Redesigning a minibinder against the bacterial transcription elongation factor GreA

The starting design was a helical minibinder of 82 residues that lay with its second and third helices against a helical face of GreA. Both the structures and the binding effects described here are computed predictions, with no measurement behind them.

Target sequence: MQEQILLTVSGHEKIKKELQDLKNRRLKISQRIKTAREFGDLSENSEYEDAKNEQSFVEGRILELEEMLRRAKVLTKNGTDKVELGSTVILKIDGQSPEYTIVGASESDPGTGKISVDSPLGHSLMGCAKGEEVEILTPNGKMACEVVAIK

Starting binder sequence: NDKELIEFLEKYAKKFQEKYGLSEDDYELILDIVEETVKLIRKILKKKGLEGEISVEEMKKIISKLVDDVVKEILKQKEENQ

Here is the predicted structure of the unmutated complex.
């Protein structure tokens, strides 16, 4: 129970919205469970089990999201002169110009270019300015990249 | 122990039922949701080998917060339906 979870403003708001939606569902699910118990026939046993399964999922998800919010630190973008949480950067690596958005670990999605601030690449880029060269460590050795643009 | 925690939950939830005039159905919803959540918390702690590290008093604080949250949710839902 040691570490803060770094979130963008947008990511934090998404978690709060999902949590509220789940809290609305929990009340409806509990009412479904009560109704299913009172009916007492064989077809309602199937509905009871479905509702209990959904309850377990929803309550578990609520616990997860509440823990994330409890540990969250929301970082705001201070500007575009340095790489920070929420920045989109264009790099120059080996003649290629990939684009990455720096996000918290919970929002990471490498397939869409969202890299974690905690990853080796994300960590190395934090605080860099446009035009700055950064070395990163890869399995194949050290690799130099340049920050071409910060959006 | 479990008996002490169950008794605490029932008394604490009953207090709010009386304070806000909540129905017996609402009281049962509070118990149902909190009991399921406590069960999940214990499974998580057991899986991590930490079950014995939560005191009865710490678990009572967790239960109190859960009841408070569910009561707020019930009251908010009633306001929206009026």
């Amino acid at each position: 129970m040691q570490e803060q979870i770094l979130l963008t403003v947008s990511g934090h708001e998404k978690i709060k919205k999902e949590l509220q939606d789940l809290k609305n569902r929990r009340l409806k699910i509990s009412q479904r469970i009560k109704t299913a118990r009172e009916f007492g026939d064989l077809s309602e046993n199937s509905e009871y089990e479905d509702a209990k399964n959904e309850q377990s999922f929803v309550e578990g998800r609520i616990l997860e999201l509440e823990e994330m919010l409890r540990r969250a630190k929301v970082l705001t973008k201070n500007g575009t002169d340095k790489v920070e949480l929420g920045s989109t950067v264009i790099l120059k690596i080996d003649g290629q110009s990939p684009e990455y958005t720096i996000v918290g670990a919970s929002e990471s999605d490498p397939g869409t270019g969202k890299i974690s601030v905690d990853s080796p690449l994300g960590h190395s880029l934090m605080g860099c300015a446009k035009g700055e060269e950064v070395e990163i460590l890869t399995p194949n050795g050290k690799m130099a990249c340049e920050v071409v643009a910060i959006k | 122990n479990d008996k002490e925690l169950i008794e605490f939950l029932e008394k604490y939830a009953k207090k709010f039922q009386e304070k806000y005039g909540l129905s017996e159905d609402d009281y049962e919803l509070i118990l149902d949701i909190v009991e399921e959540t406590v069960k999940l918390i214990r499974k998580i702690l057991k899986k991590k080998g930490l079950e014995g590290e939560i005191s009865v008093e710490e678990m009572k604080k967790i239960i109190s917060k859960l009841v408070d949250d569910v009561v707020k949710e019930i009251l908010k839902q009633k306001e929206e339906n009026q």

The binder's second helix supplied most of the interface, stretching from the target's Lys34 to its Glu59 and Leu63, while the third met the target's Lys23, Arg26 and Leu27. Every change was made in the binder, and each variant was built on and compared with the reference, meaning the best design up to that point.

The first variant changed glutamate 36 to histidine and isoleucine 44 to leucine. Glu36 had formed a salt bridge with the target's Lys52 and rested against its Gln55 and Glu59, while Ile44 only grazed its Leu63. The pair was predicted to weaken binding greatly. No reliable pose emerged. Losing the negative charge beside the lysine may have mattered, but neither change was tested alone.

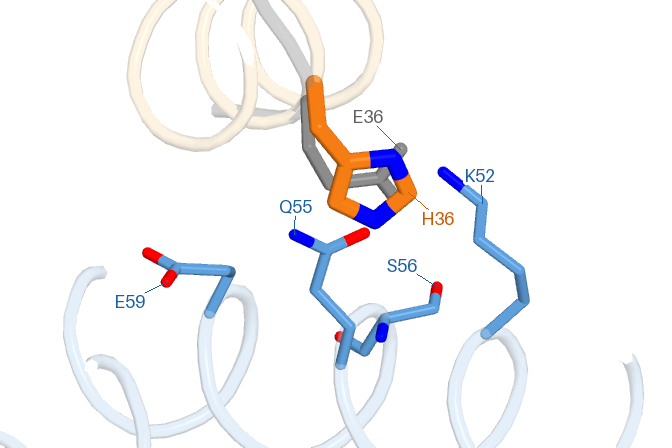
Glutamate 36 to histidine, overlaid on the reference pose near the target's Lys52, Gln55 and Glu59, with the old side chain gray, the new one orange and target residues blue. The close-ups each come from a single predicted structure, whose polar contacts are dashed; a bond that most other predictions lack is treated as absent in the text.

Next came glutamate 73 to isoleucine, at a third-helix residue that had lain against the target's Lys23 and Arg26 and paired with their charges. This variant was expected to be a much weaker binder. It could not be placed with confidence, plausibly because a purely hydrocarbon side chain offered these polar neighbors neither charge nor hydrogen bonds.

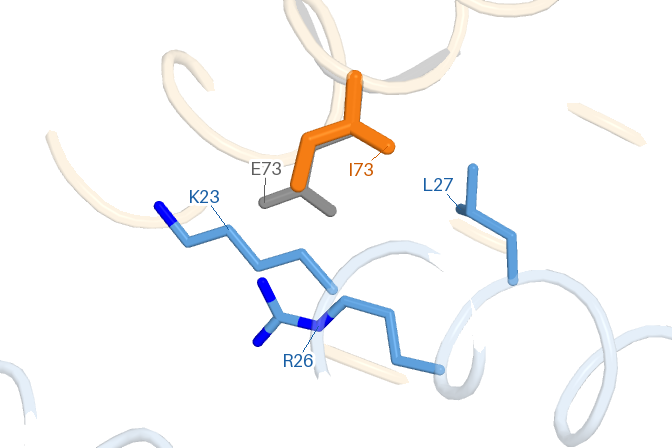
Glutamate 73 to isoleucine, overlaid on the reference pose beside the target's Lys23, Arg26 and Leu27.

Glutamate 10 to lysine reversed a charge on the first helix, which had no lasting contact with GreA at that spot. Affinity was expected to fall sharply. The complex had no dependable pose, a result the contacts did not explain.

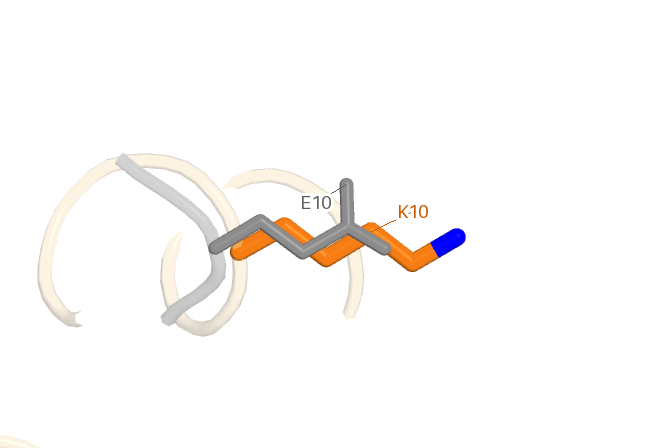
Glutamate 10 to lysine, with no target residue close enough to draw.

Valine 34 to alanine trimmed a second-helix residue that made no steady target contact. Predicted binding stayed about the same, and the starting design remained the reference. The alanine was no more involved with GreA. Elsewhere, the binder's Glu36 gained a hydrogen bond to the target's Ser56, while its Asp32 lost those to the target's Ser30 and Gln55, so gains and losses may have offset each other.

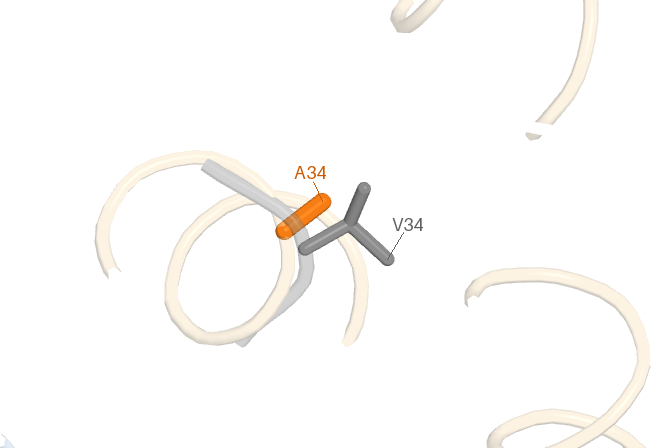
Valine 34 to alanine, with no target residue within drawing range.

Threonine 37 to arginine, serine 55 to threonine and glutamate 73 to asparagine came together. Thr37 had hydrogen bonded to the target's Glu59 and touched its Leu63, Ser55 sat in a loop without target contacts, and Glu73 had paired with the target's Lys23 and Arg26. The combination was predicted to strengthen binding and became the reference.

The new arginine formed salt bridges with the target's Glu59 and Glu66 and lay against its Leu63, though it also approached the like-charged Arg26. Asn73 hydrogen bonded to the target's Gln20 and rested on its Lys23 and Leu27, while the binder's Asp69 took over the salt bridges to the target's Lys23 and Arg26. The loop threonine stayed clear of GreA. Better charge matching was a likely reason, although no single change could be credited.

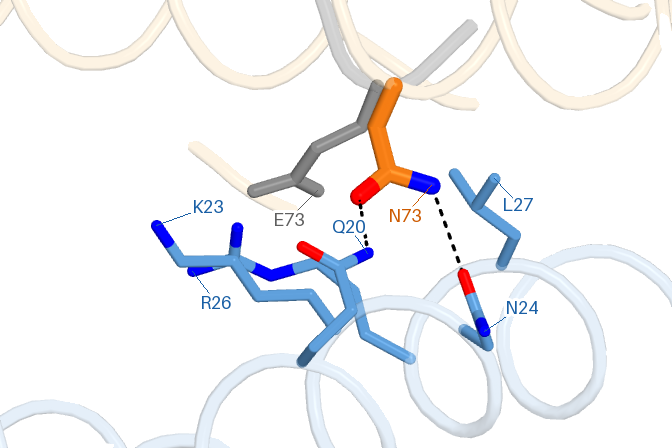
Glutamate 73 to asparagine among the target's Gln20, Lys23, Arg26 and Leu27.

The following variant changed isoleucine 33 to valine, glutamate 36 to leucine and arginine 37 to asparagine. Ile33 had touched the target's Arg26 and Ser30, Glu36 its Gln55, Ser56 and Glu59, and Arg37 its Glu59, Leu63 and Glu66. Expected affinity was essentially unchanged, and the reference stood. However, the binder adopted a different pose. Val33 met the target's Lys28 and Gln31, Asn37 touched its Gln31 and hydrogen bonded to its Thr35, and Leu36 found no steady partner. The tie therefore said little about how these residues would suit the original pose.

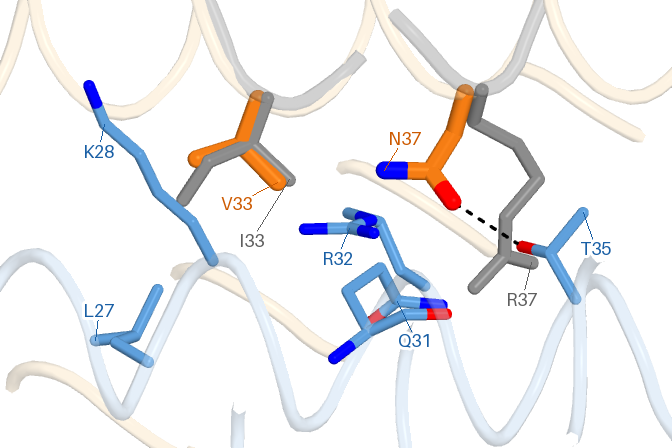
Arginine 37 to asparagine and isoleucine 33 to valine, with the old binder overlaid on the new pose near the target's Lys28, Gln31 and Thr35.

Leucine 40 to asparagine was paired with leucine 66 to tyrosine. Leu40 had leaned on the target's Glu59, and Leu66 had just brushed its Arg26. This was a poorer predicted binder. Asn40 only skimmed the target's Glu59, Gly60 and Leu63, Tyr66 made no steady contact, and the binder's Ile74 came off the target's Leu27. A small polar residue at 40 may have covered that surface less well, but the tyrosine could also have contributed.

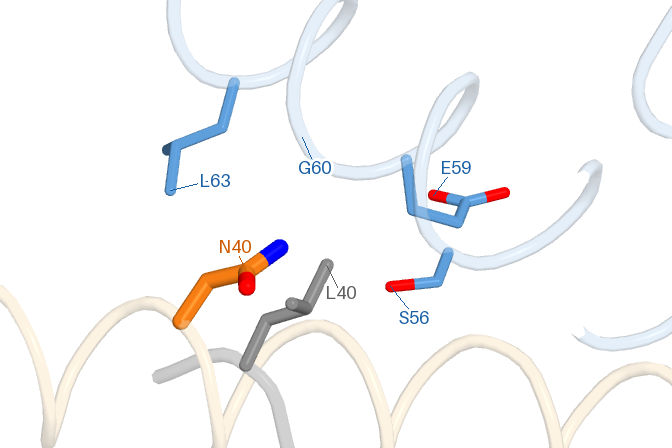
Leucine 40 to asparagine opposite the target's Glu59, Gly60 and Leu63.

Aspartate 25 to asparagine neutralized a second-helix residue that had formed a salt bridge with the target's Lys34. The variant was predicted to bind more tightly and took over as the reference. Asn25 still lay against that lysine and now hydrogen bonded to the target's Gln31. The binder's Leu29 also settled onto that glutamine, and its Asp32 recovered a hydrogen bond to the target's Ser30. An amide can both donate and accept hydrogen bonds, and the charge was probably dispensable because the binder's Glu28 already paired with the same lysine.

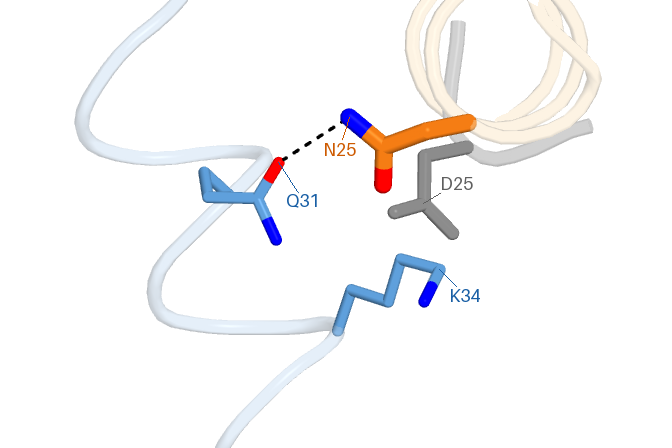
Aspartate 25 to asparagine beside the target's Gln31 and Lys34.

Aspartate 32 to asparagine made the same swap at a residue hydrogen bonded to the target's Ser30 and Gln55. Here it was expected to reduce affinity. Asn32 kept only the bond to the glutamine, although the backbone of the binder's Leu29 picked up the serine. The charge may have been useful, since a carboxylate is a stronger acceptor and the target's Arg37 and Lys52 were nearby.

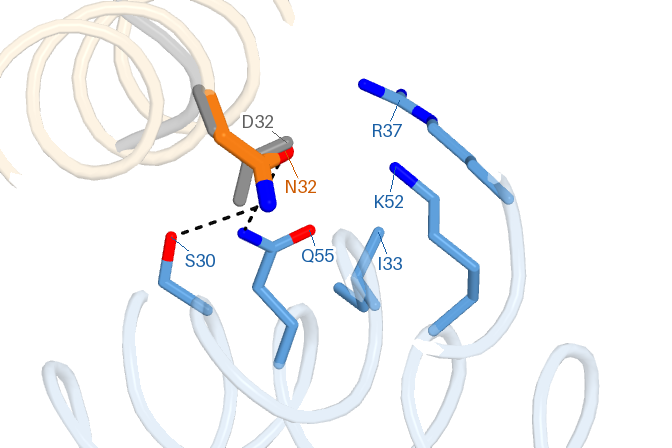
Aspartate 32 to asparagine near the target's Ser30, Arg37, Lys52 and Gln55.

Aspartate 32 to asparagine was then combined with valine 56 to isoleucine and valine 71 to alanine. Unlike Asp32, with its bonds to the target's Ser30 and Gln55, these third-helix valines had no steady partners on GreA. The result was a far poorer predicted binder. Yet Asn32 kept both hydrogen bonds, and the other new residues stayed off the target. The contacts did not account for the drop, which might have reflected the lost charge plus altered packing within the binder.

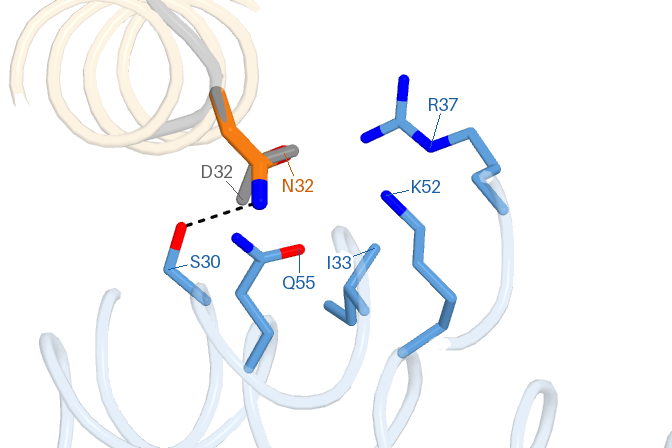
Aspartate 32 to asparagine, with the target's Ser30, Arg37, Lys52 and Gln55.

Glutamate 10 to lysine returned on the current reference, where Glu10 still had no target contact. This time predicted binding hardly moved, and the change was not kept. The lysine also stayed away from GreA, so its earlier effect seemed to depend on the surrounding sequence or on uncertainty in the prediction.

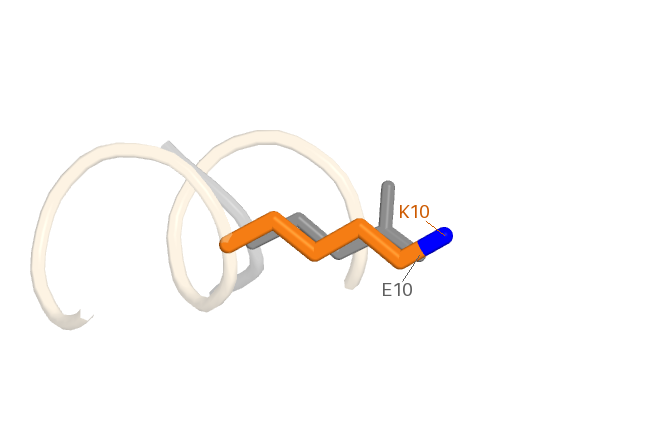
Glutamate 10 to lysine, with no target residue near enough to appear.

Another variant changed asparagine 25 to tyrosine, aspartate 32 to methionine and valine 70 to leucine. Asn25 had engaged the target's Gln31 and Lys34, Asp32 its Ser30 and Gln55, and Val70 had grazed its Arg26 and Leu27. It was predicted to bind much more weakly. No trustworthy pose was found, perhaps because bulkier, greasier side chains had replaced short hydrogen-bonding ones.

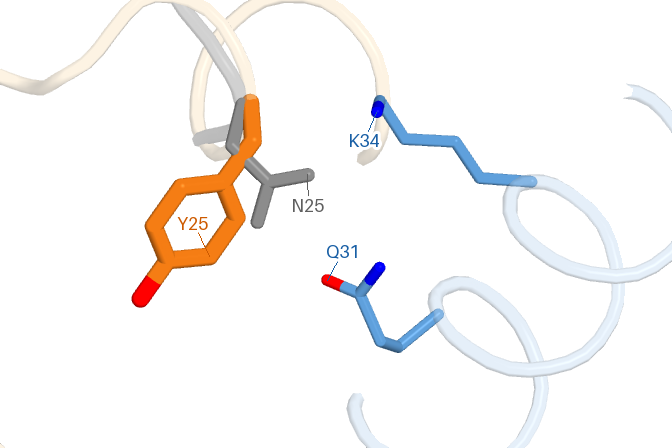
Asparagine 25 to tyrosine, overlaid on the reference pose by the target's Gln31 and Lys34.

Glutamate 36 to arginine came with asparagine 73 to glutamine and glutamine 77 to arginine. Glu36 had paired with the target's Lys52, Asn73 had touched its Lys23 and Leu27 and now hydrogen bonded to its Asn24, and Gln77 had skimmed its Asn24 and Leu27. Together they were expected to reduce affinity drastically. The pose was unresolved. Arginine at 36 would have faced a like-charged lysine, a plausible but unisolated cause.

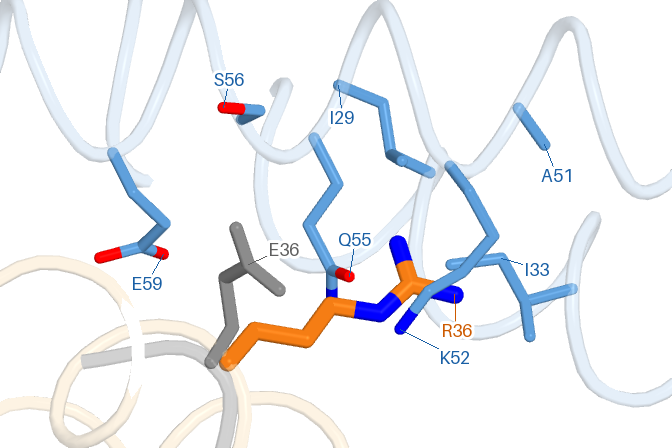
Glutamate 36 to arginine, overlaid on the reference pose near the target's Lys52, Gln55 and Glu59.

Glutamate 28 to glutamine, aspartate 69 to tyrosine and asparagine 73 to tyrosine followed. Glu28 had paired with the target's Lys34, Asp69 with its Lys23 and Arg26, and Asn73 had met its Lys23, Asn24 and Leu27. A much weaker binder was expected. The model gave no convincing placement, possibly because acids were removed at both ends of the site while rings crowded the third helix's contact.

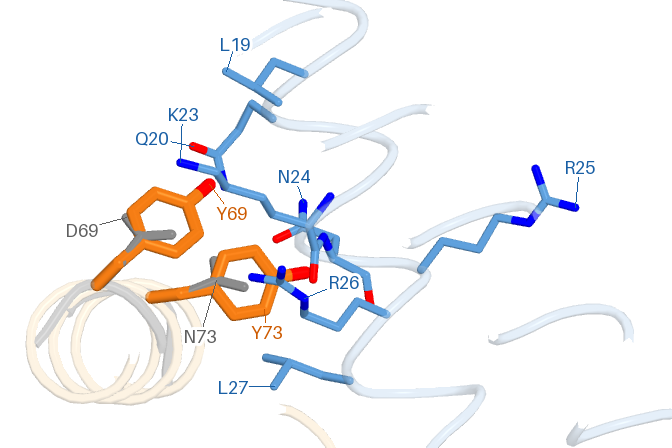
Aspartate 69 and asparagine 73 to tyrosine, overlaid on the reference pose near the target's Lys23, Asn24, Arg26 and Leu27.

Glutamate 28 to aspartate was tried with leucine 40 to tryptophan. Glu28 had paired with the target's Lys34, and Leu40 rested on its Glu59 and Leu63. The pair was expected to enhance affinity and became the reference. Asp28 preserved the salt bridge. Trp40 spread across the target's Ser56, Glu59, Gly60 and Leu63 and hydrogen bonded to the backbone of that serine. Glycine leaves room on a helix surface for a broad ring, which made the tryptophan the likelier contributor, though it was never tested alone.

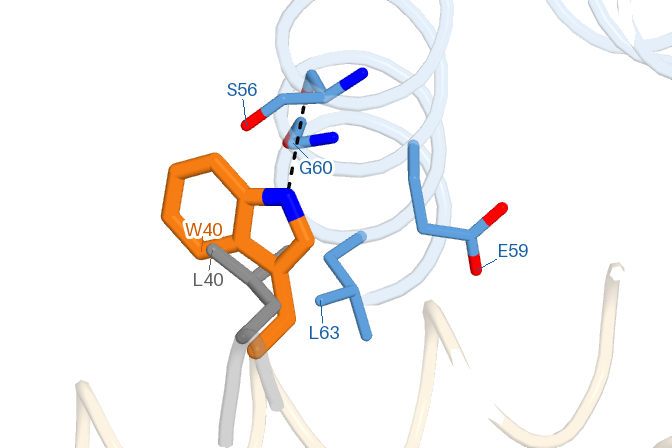
Leucine 40 to tryptophan against the target's Ser56, Glu59, Gly60 and Leu63.

Serine 23 to threonine, isoleucine 41 to threonine and aspartate 69 to glutamate were made together. Of these, only Asp69 had steady contacts, pairing with the target's Lys23 and Arg26 while lying close to its like-charged Glu66. Predicted binding was about level, so the reference was retained. Glu69 kept the same partners and neither threonine engaged GreA, although the binder's Arg37 lost its salt bridge to the target's Glu59.

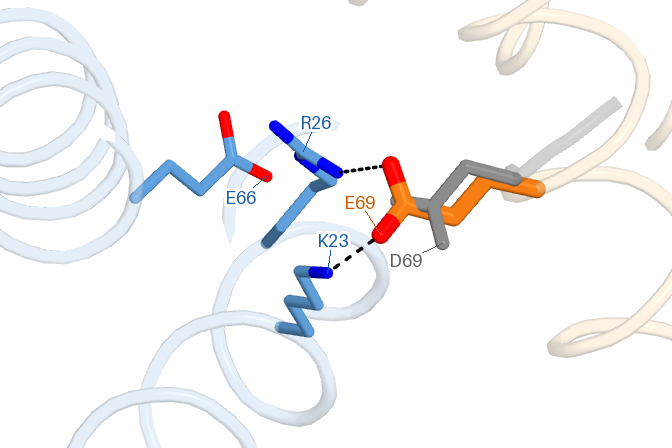
Aspartate 69 to glutamate near the target's Lys23, Arg26 and Glu66.

Aspartate 28 to glutamate was joined by arginine 37 to alanine and asparagine 73 to tyrosine. Asp28 had paired with the target's Lys34, Arg37 with its Glu59 and Glu66, and Asn73 had hydrogen bonded to its Asn24. These changes were predicted to weaken binding severely. No credible pose remained. Alanine could not bridge to the glutamates and tyrosine may have been too large, but their shares could not be separated.

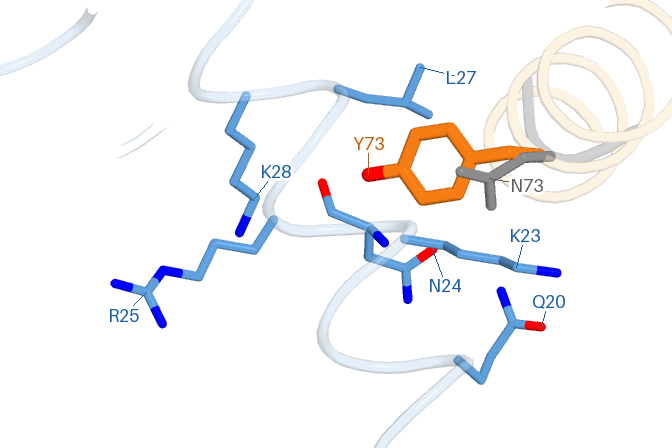
Asparagine 73 to tyrosine, overlaid on the reference pose near the target's Lys23, Asn24 and Leu27.

Aspartate 69 to glutamate was also tested alone, lengthening the acid that paired with the target's Lys23 and Arg26. The variant was predicted to bind far more weakly. Those salt bridges survived, but the binder's Asn73 lost hold of the target's Lys23 and Asn24, and its Arg37 stopped resting on the target's Glu59. The longer side chain may have nudged its neighbors, though the contacts did not explain why it had been tolerated alongside the threonines.

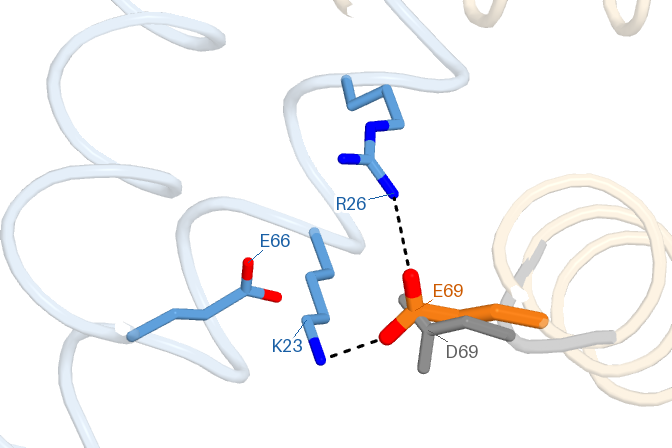
Aspartate 69 to glutamate, with the target's Lys23, Arg26 and Glu66.

Aspartate 28 to glutamate and aspartate 32 to asparagine altered the partners of the target's Lys34 and of its Ser30 and Gln55, respectively. This was expected to be a much weaker binder. Its pose could not be established. Glutamate at 28 had served in earlier references, so suspicion fell more on Asn32, although the reversion may have added to the loss.

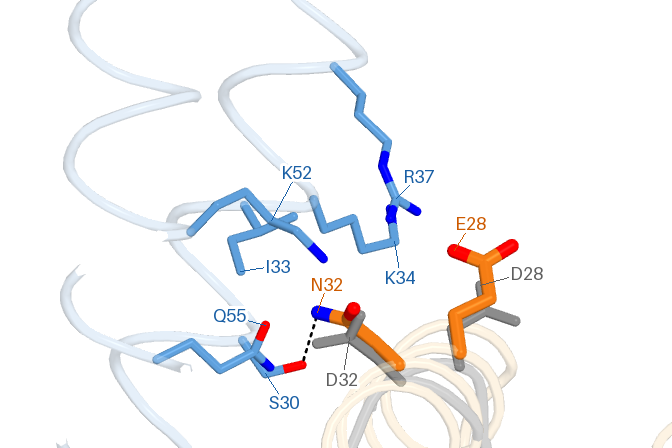
Aspartate 28 to glutamate and aspartate 32 to asparagine near the target's Ser30, Lys34 and Gln55.

The best design overall was the variant that introduced Asp28 and Trp40, carrying forward Asn25, Arg37, Thr55 and Asn73. It was predicted to bind far more tightly than the starting design, with a confidently modeled interface.

Final binder sequence: NDKELIEFLEKYAKKFQEKYGLSENDYDLILDIVEERVKWIRKILKKKGLEGEITVEEMKKIISKLVDDVVKNILKQKEENQ

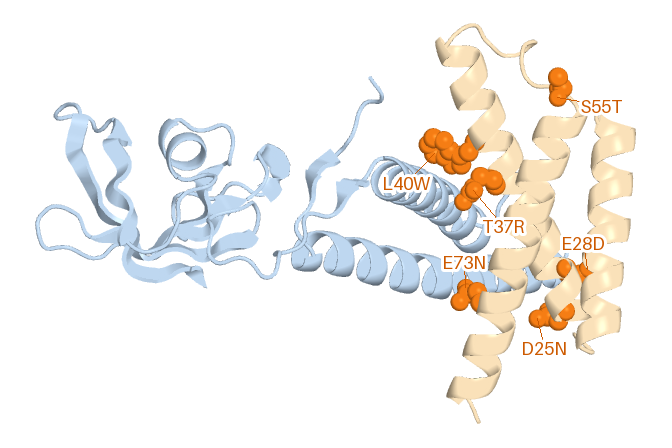
The whole final complex, with the target pale blue, the binder pale orange and side chains that differ from the start as orange spheres.

On the binder's second helix, the predictions favored a neutral amide at 25 for the target's Gln31, an acid at 28 for its Lys34, and aspartate at 32 for its Ser30 and Gln55. The binder's Leu29 and Ile33 supplied nonpolar packing around the target's Ser30, and its Glu36 lay against the target's Gln55 and Glu59. Further along, the favored design had arginine at 37 reaching the target's Glu59 and Glu66, and a broad aromatic at 40 over its Gly60 and Leu63. On the third helix, it had a short acid at 69 for the target's Lys23 and Arg26 and a small polar residue at 73, with Ile74 and Gln77 covering the target's Leu27.

The predictions argued against neutralizing the binder's Asp32, placing isoleucine at 73, or lengthening Asp69 on its own. Variants with histidine or arginine at 36, or tyrosine at 25, 69 or 73, also fared badly, though always alongside other changes. Overall, the models favored compact polar side chains matched to GreA's local charges, with extra aromatic bulk where the target's glycine left room for it.